Side-chain substitutions in a minibinder against NlpE

The target is the copper resistance protein NlpE from an unclassified Shewanella.

Target sequence: MKKIAWLLPLLWLALSACSSSDNMAIGDNSQNALDWPGVYAGELPCGNCKATKVFLQINSDNTYELTLREEDLDGRDQAPTIQQGTFTWSKSGSTITLDRKVWPKQFLVGENQLFMLDDGGKRITGDLAAKYRLIKD

Starting binder sequence: NSDEDLAARVRRLFRRIEKLFEFYEMILGGDDEELLARFRKRFKELKKNPDNNPEELERFIQEFRQAVREKLRRLAQ

Structure prediction before any mutation:
């Protein structure tokens, strides 16, 4: 019976599709699954300076310390600025938002790194995307 | 298994300390070469001691972070 053999592969595919729903790990997110507390650093692109050097400490009690230091176009470092505050997690537990009117303000929390988000809360993409990362020390 | 865990932890801590030097050289921008030189000398001494344990390397990391944080605070004043 050649028609029966053909139907068995299709039934297998349907079962595989049903079993591939891995949303069962919905409880796992950056907040509950990653070693996110720590110090993160990087150099962010700057429109009117050579770079903005960023040092961000985030703590398990939801406090932070943000140190910014601009390198001007002549290669001279300006005086750093230091701000402290609290941050909040998104509902999904994947992003953090700093409480002050600061830049950078929002980050996607990855494994041993933070990805800066744009003003609309989206990943920064394109050729410069790698420059919008802070690396955990 | 536990000896490989220790050796792997020590190697990871050495790599982490080298990354700290890169980050701190970046953020300090040449403002305190003596602080960086002092910590590099301490790190070289730690690497010569084959009996180093991860706790000593972790203390080094904390002292280094604290020293740089204090320097940045002074520069911000």
């Amino acid at each position: 019976m050649k028609k029966i053999a053909w139907l068995l592969p299709l039934l297998w595919l349907a079962l595989s599709a049903c079993s591939s729903s891995d949303n069962m790990a919905i409880g796992d997110n950056s907040q509950n699954a990653l070693d996110w507390p720590g110090v993160y650093a990087g150099e962010l692109p700057c429109g009117n300076c050579k770079a903005t050097k960023v040092f961000l400490q985030i703590n398990s009690d939801n406090t932070y310390e943000l140190t910014l230091r601009e390198e001007d176009l002549d290669g001279r470092d300006q005086a750093p600025t230091i701000q402290q505050g609290t941050f909040t997690w998104s509902k999904s537990g994947s992003t953090i938002t700093l409480d002050r009117k600061v830049w950078p303000k929002q980050f996607l929390v990855g494994e041993n790194q933070l990805f800066m988000l744009d003003d609309g809360g989206k990943r920064i993409t394109g050729d410069l995307a790698a420059k919008y990362r802070l690396i955990k020390d | 298994n536990s000896d490989e865990d220790l050796a792997a932890r020590v190697r990871r801590l050495f790599r982490r300390i080298e990354k700290l030097f890169e980050f701190y050289e970046m953020i300090l921008g040449g403002d305190d070469e003596e602080l960086l030189a002092r910590f590099r000398k301490r790190f070289k001494e730690l690497k010569k001691n084959p009996d180093n344990n991860p706790e000593e390397l972790e203390r080094f990391i904390q002292e280094f972070r604290q020293a740089v944080r204090e320097k940045l605070r002074r520069l911000a004043q």

All structures and binding outcomes described here are computed predictions, and none has been checked by experiment.

The first mutant, R15→K/Q62→E, alters binder residues in helices 1 and 3 that make no steady contact with the target. In the modelled complex, the pair is about neutral for affinity. The new side chains do not engage the target either, and the starting design remains the current lead.

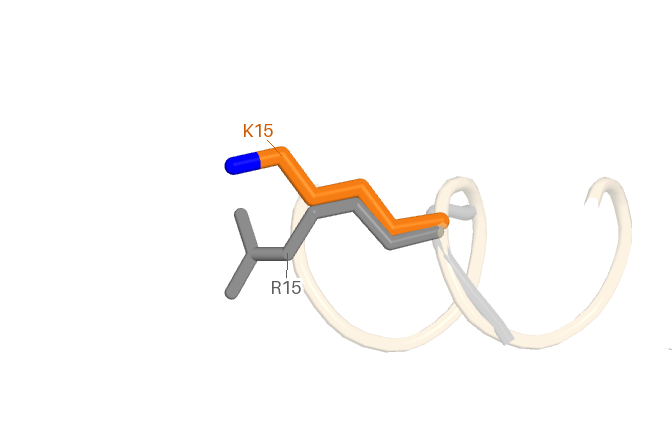
R15→K, with the old side chain gray and the new one orange; target residues, otherwise blue, are too distant to be drawn. Here and below, any dashes link polar atoms that lie close in one sampled model; the text counts only contacts that most of the models share.

R65→M/R69→T replaces two arginines in binder helix 3, which form salt bridges with target D137 and E65, respectively. Modelling suggests a large loss of affinity, with no reliable placement of the binder. Lost charge pairing is a plausible cause, although this mutant cannot show which arginine matters.

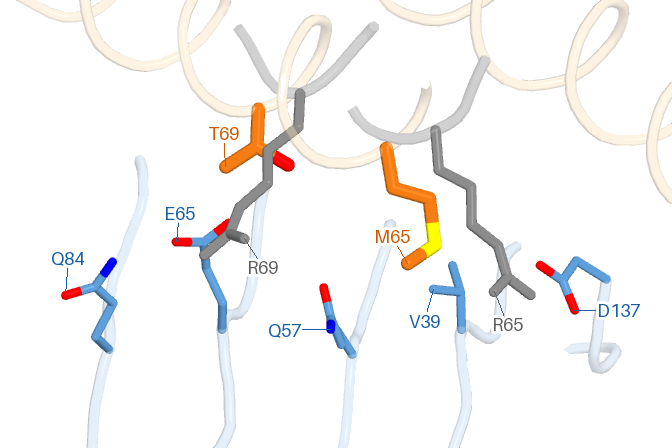
R65→M/R69→T beside target V39, Q57, E65, Q84 and D137.

In M26→H/G29→R, the original methionine lies against target G42, E43 and K53, while the loop glycine only grazes the target. This mutant is predicted to bind far more loosely than the current lead. H26 hydrogen-bonds to target E43, and R29 pairs with target E71 and D77 but also approaches the positive K53. That repulsion, along with a lost backbone hydrogen bond from binder L28 to target R69, may outweigh the new salt bridges.

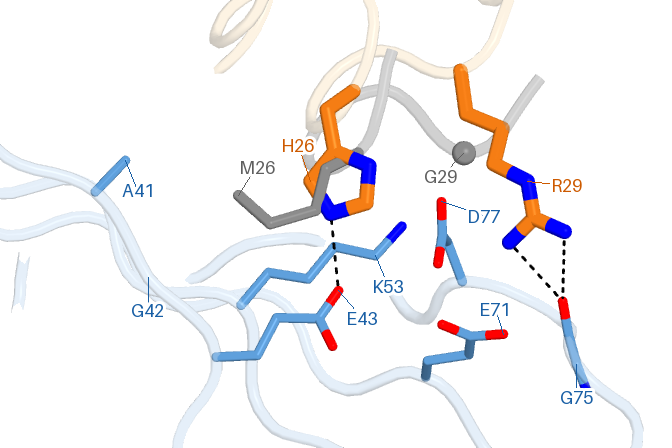
M26→H/G29→R with target residues including E43, K53, E71 and D77.

L72→F/L75→F enlarges two leucines in binder helix 3. L72 brushes target T67, P80 and I82, and L75 rests on P80. The change sharply reduces predicted affinity and leaves the binding arrangement uncertain. The rigid rings may be too bulky together near target P80, but there are no dependable contacts to confirm this.

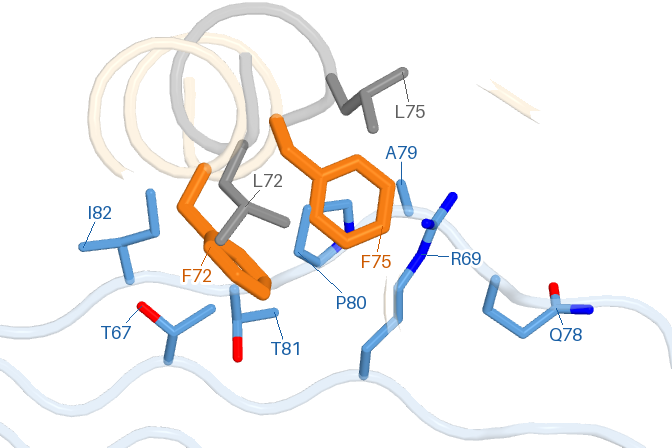
L72→F/L75→F laid onto the current lead's pose, near target T67, R69, P80 and I82.

R16→T/F23→R changes binder helix 1, where R16 forms a salt bridge with target D137 and F23 covers target A41, F55, I135 and D137. The model suggests that the binder loses affinity. T16 scarcely reaches D137, while R23 takes over the salt bridge and hydrogen-bonds to the target backbone at I135 and K136. These bonds may not repay the cost of placing a charge on a largely nonpolar patch, and binder D31 also ends up near the like-charged target D77.

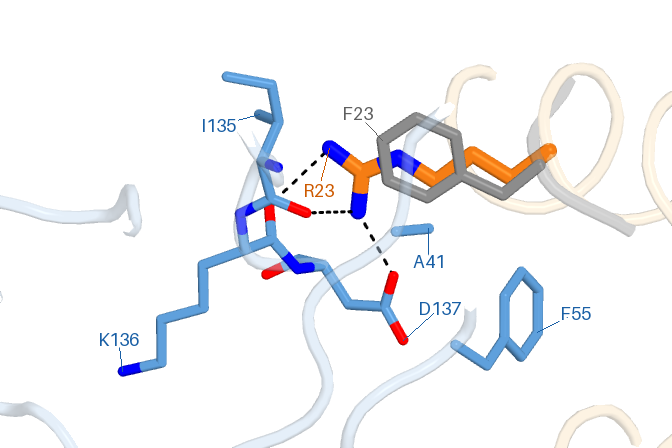
F23→R among target A41, F55, I135, K136 and D137.

F23→M/M26→N replaces the same phenylalanine along with the methionine that lies on target G42, E43 and K53. Predicted binding is far tighter, and this mutant becomes the current lead. M23 still touches target A41, I135 and D137, while N26 hydrogen-bonds to E43 and keeps the backbone bond to K53. Elsewhere, binder Y24 gains a hydrogen bond to target D137, and binder R65 and V68 settle against target V39 and F55, respectively. A flexible nonpolar chain at 23 and a compact polar one at 26 may let both helices seat more closely.

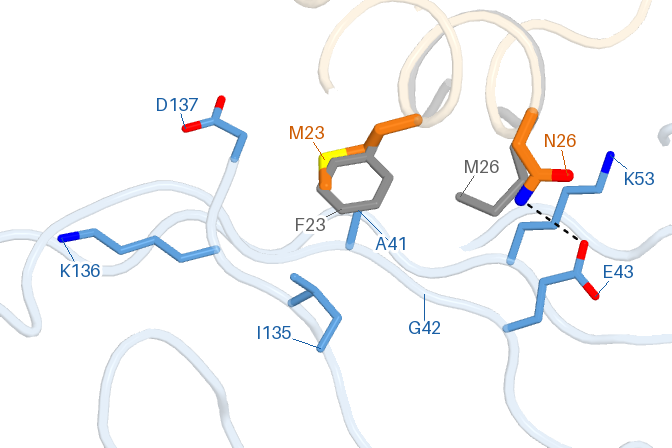
F23→M/M26→N with target A41, G42, E43, K53, I135, K136 and D137.

M23→S/L75→P alters the binder's contacts with target A41, I135 and D137 at one end of the interface and with P80 at the other. In the computed complex this is a strongly affinity-reducing change, and no convincing pose emerges. Serine is probably too short to cover the patch, and proline may distort the end of helix 3.

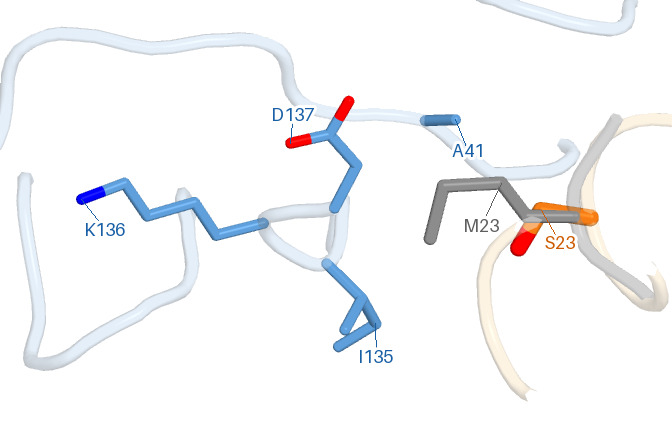
M23→S laid onto the current lead's pose, near target A41, I135, K136 and D137.

N26→G/A76→Q replaces the asparagine bonded to target E43 and the alanine resting on target P80 and I82. Modelling points to a steep drop in affinity. G26 keeps only the backbone bond to target K53, and Q76 touches I82 but not P80. Either loss could contribute, as could glycine's tendency to loosen a helix.

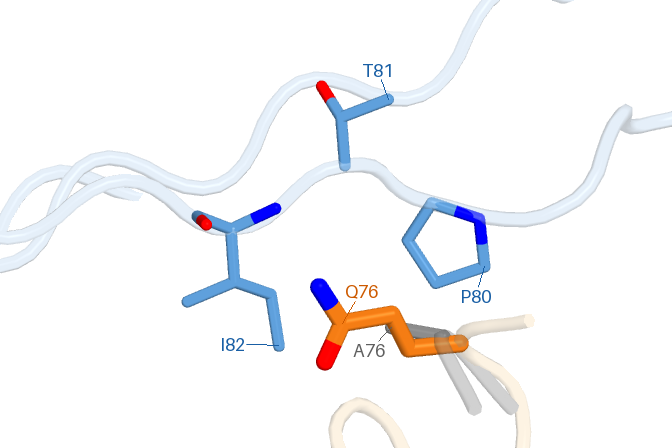
A76→Q beside target P80, T81 and I82.

N26→H/L75→Y puts rings in place of the binder residues that meet target E43 and K53 and, farther along, P80. The prediction is looser binding than for the current lead. H26 preserves the hydrogen bonds and Y75 still lies on P80, but binder V68 leaves target F55. The extra bulk may shift the binder, so bonding to E43 does not by itself seem to ensure a good fit.

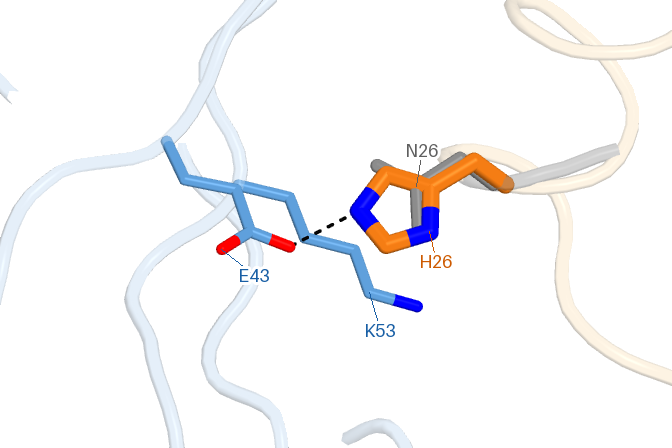
N26→H beside target E43 and K53.

In K19→R/R69→T, binder K19 has no steady partner. Binder R69, in the current lead, lies across target F55 and Q57, hydrogen-bonds to Q57 and pairs with E65. The change is predicted to enhance affinity, and both substitutions join M23 and N26 in the current lead. R19 makes no lasting contact and T69 only skims the arginine's former partners, so the contacts do not explain the gain. The result does suggest that the earlier loss with R65→M/R69→T owed more to removing R65.

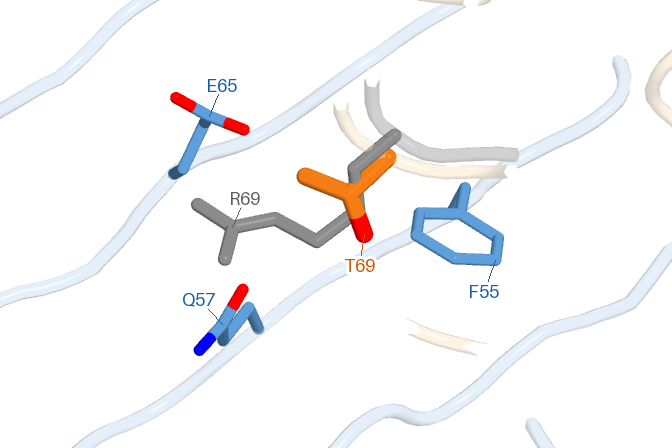
Binder R69→T opposite target F55, Q57 and E65.

R16→W/A76→S replaces an arginine that now holds target D137 by both a salt bridge and a bond to its backbone, together with the alanine on target P80 and I82. The calculations suggest that the binder loses much of its affinity, and they cannot place it reliably. Tryptophan cannot supply the charge, and serine may suit the nonpolar contact less well.

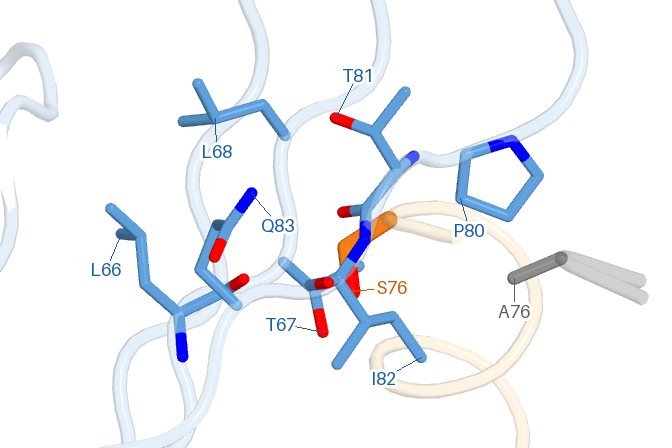
A76→S laid onto the current lead's pose, with target residues including T67, P80 and I82.

M23→Q/R65→Q changes the methionine on target A41, I135 and D137 and the arginine that touches target V39 and pairs with D137. Binding is expected to be far looser, and the pose is unresolved. The neutral amides plausibly weaken both nonpolar packing and charge pairing in the same region.

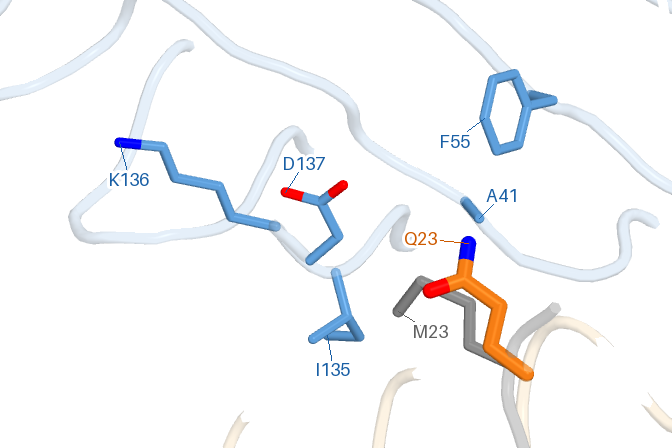
M23→Q laid onto the current lead's pose, near target A41, F55, I135, K136 and D137.

S2→D/M23→F alters a binder loop residue with no steady target contact and restores phenylalanine where methionine meets target A41, I135 and D137. The pair greatly reduces modelled affinity. F23 touches I135 and D137 but misses A41. Since D2 stays out of the interface, a poorer fit of the ring is the likelier cause.

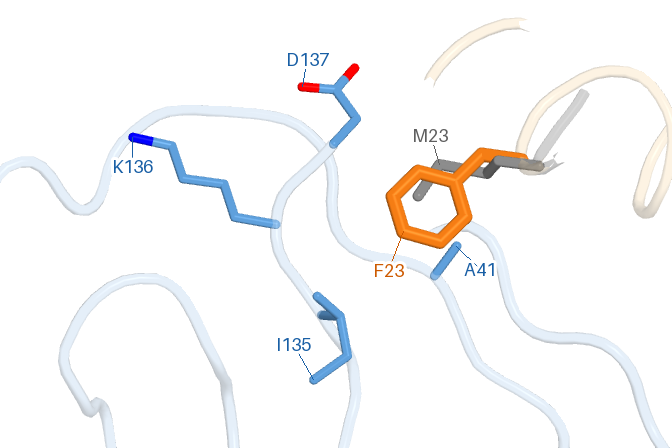
M23→F beside target A41, I135, K136 and D137.

M23→F/N26→M returns to the starting residues at the sites facing target A41 and I135 and target E43 and K53. Modelling indicates a large loss of affinity. F23 reaches A41 this time, but M26 cannot reproduce the hydrogen bond to E43. Binder Y24, V68 and L72 also lose their packing against target D137, F55 and T67, respectively, supporting the idea that positions 23 and 26 together govern how both helices sit.

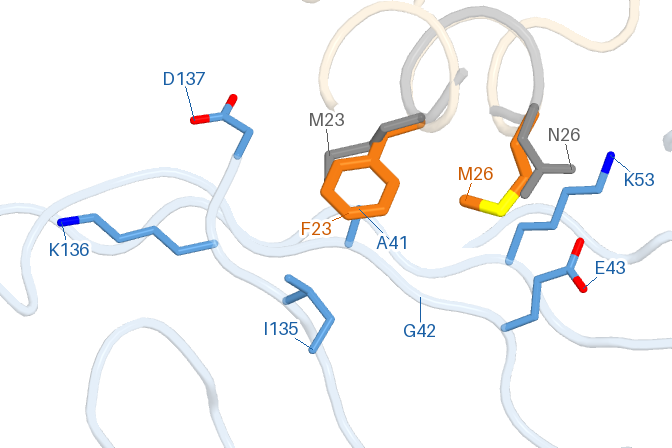
M23→F/N26→M with target A41, G42, E43, K53, I135, K136 and D137.

In D31→Q/T69→N, the original loop aspartate forms a salt bridge with target R69, and the threonine lightly touches target F55, Q57 and E65. This mutant is predicted to bind much more loosely than the current lead. Q31 holds target R69 by a hydrogen bond alone, and N69 hardly meets Q57. Binder M23 gains contact with target V39 and F55, but Y24 loses its hold on target D137 and R16 its bond to that residue's backbone. Weaker anchoring of the loop may allow helix 1 to shift.

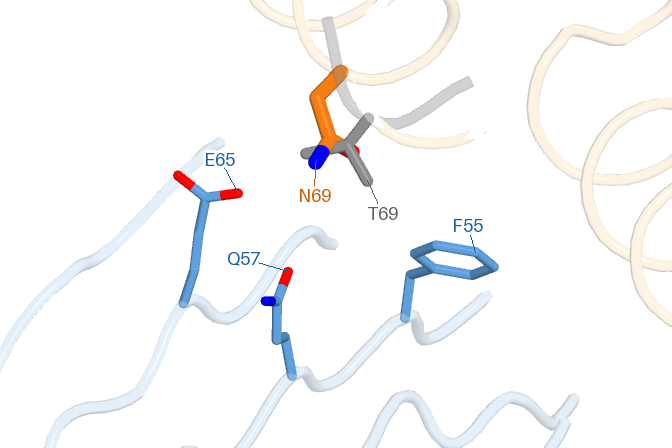
Binder T69→N opposite target F55, Q57 and E65.

L72→F/A76→E replaces the leucine now seated on target F55 and T67 and the alanine on target P80 and I82. For the modelled complex, this is an affinity-reducing change. F72 extends its reach to target R69 and P80, while E76 hydrogen-bonds to the backbone of I82 but gives up P80. Binder N26 loses its packing against target K53, so added bulk on helix 3 may compromise the fit elsewhere.

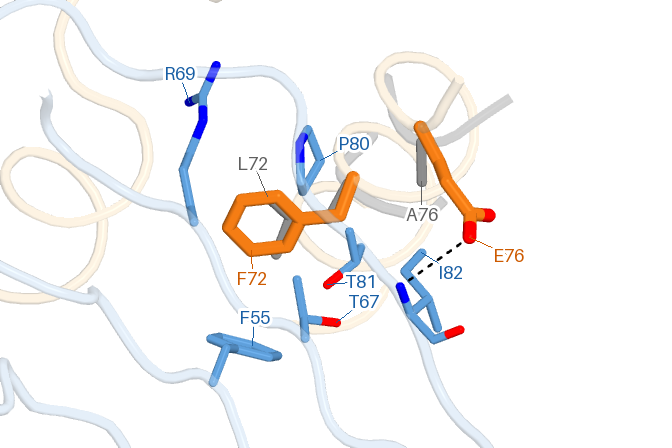
L72→F/A76→E with target F55, T67, R69, P80, T81 and I82.

Y24→R/R73→V replaces a tyrosine that lies on target F55 and hydrogen-bonds to D137, and an arginine that pairs with target E65 and leans on I82. The model suggests a severe loss of affinity and gives no trustworthy pose. Each original residue combines packing with a polar bond, a dual role that its replacement probably cannot fill.

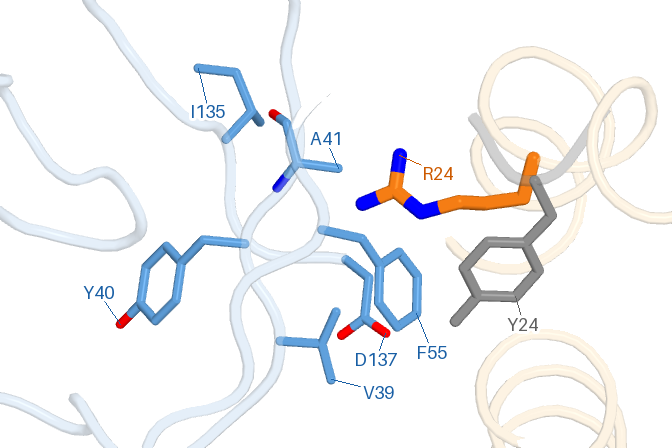
Y24→R laid onto the current lead's pose, with target residues including V39, F55, I135 and D137.

R73→I/L75→F changes that same arginine and the leucine on target P80. Predicted binding is looser than for the current lead. I73 and F75 maintain contact with target I82 and P80, but the salt bridge to E65 disappears and binder L72 leaves target T67. Nonpolar contact alone appears not to replace the charge pair, although the ring at 75 may share responsibility.

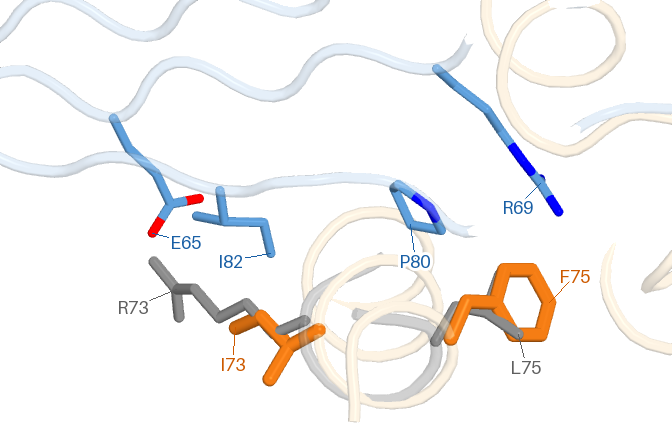
R73→I/L75→F beside target E65, R69, P80 and I82.

The best design overall carries K19→R/F23→M/M26→N/R69→T. Its interface is modelled with confidence, and it is predicted to bind far better than the starting design.

Final binder sequence: NSDEDLAARVRRLFRRIERLFEMYENILGGDDEELLARFRKRFKELKKNPDNNPEELERFIQEFRQAVTEKLRRLAQ

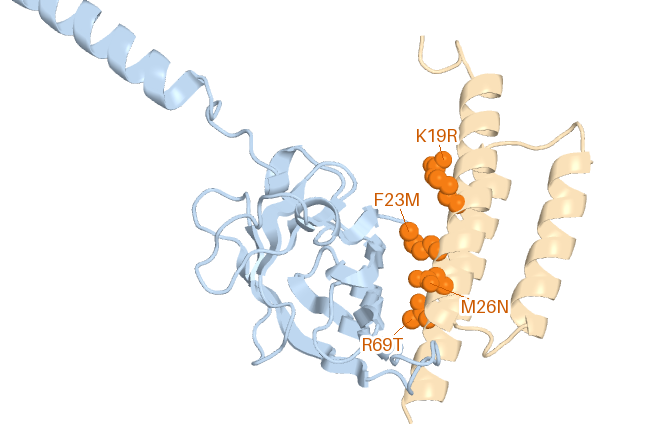
The whole final complex, with the target pale blue, the binder pale orange and the side chains that differ from the start as orange spheres.

The predictions favor a binder that lays two helices across the target's strands. On helix 1, they favor flexible, nonpolar methionine at 23 against target A41 and I135, combined with compact, polar asparagine at 26 beside target E43 and K53. They also retain tyrosine at 24, spanning target F55 and D137, and the backbone bonds from binder I27 and L28 to target R69. On helix 3, the modest aliphatic side chains V68, L72, L75 and A76 cover target F55, T67, P80 and I82.

Complementary charges surround this packing: binder R16 and R65 meet target D137, binder R73 meets target E65, and binder D31 meets target R69. Binder position 69 does not need its salt bridge. Because the substitutions come in pairs, individual preferences remain inferences, but the predictions disfavor neutralizing those retained charges, placing a ring or a polar side chain at 23, using glycine or a bulkier residue at 26, and introducing aromatic rings at 72 or 75, proline at 75 or polar groups at 76.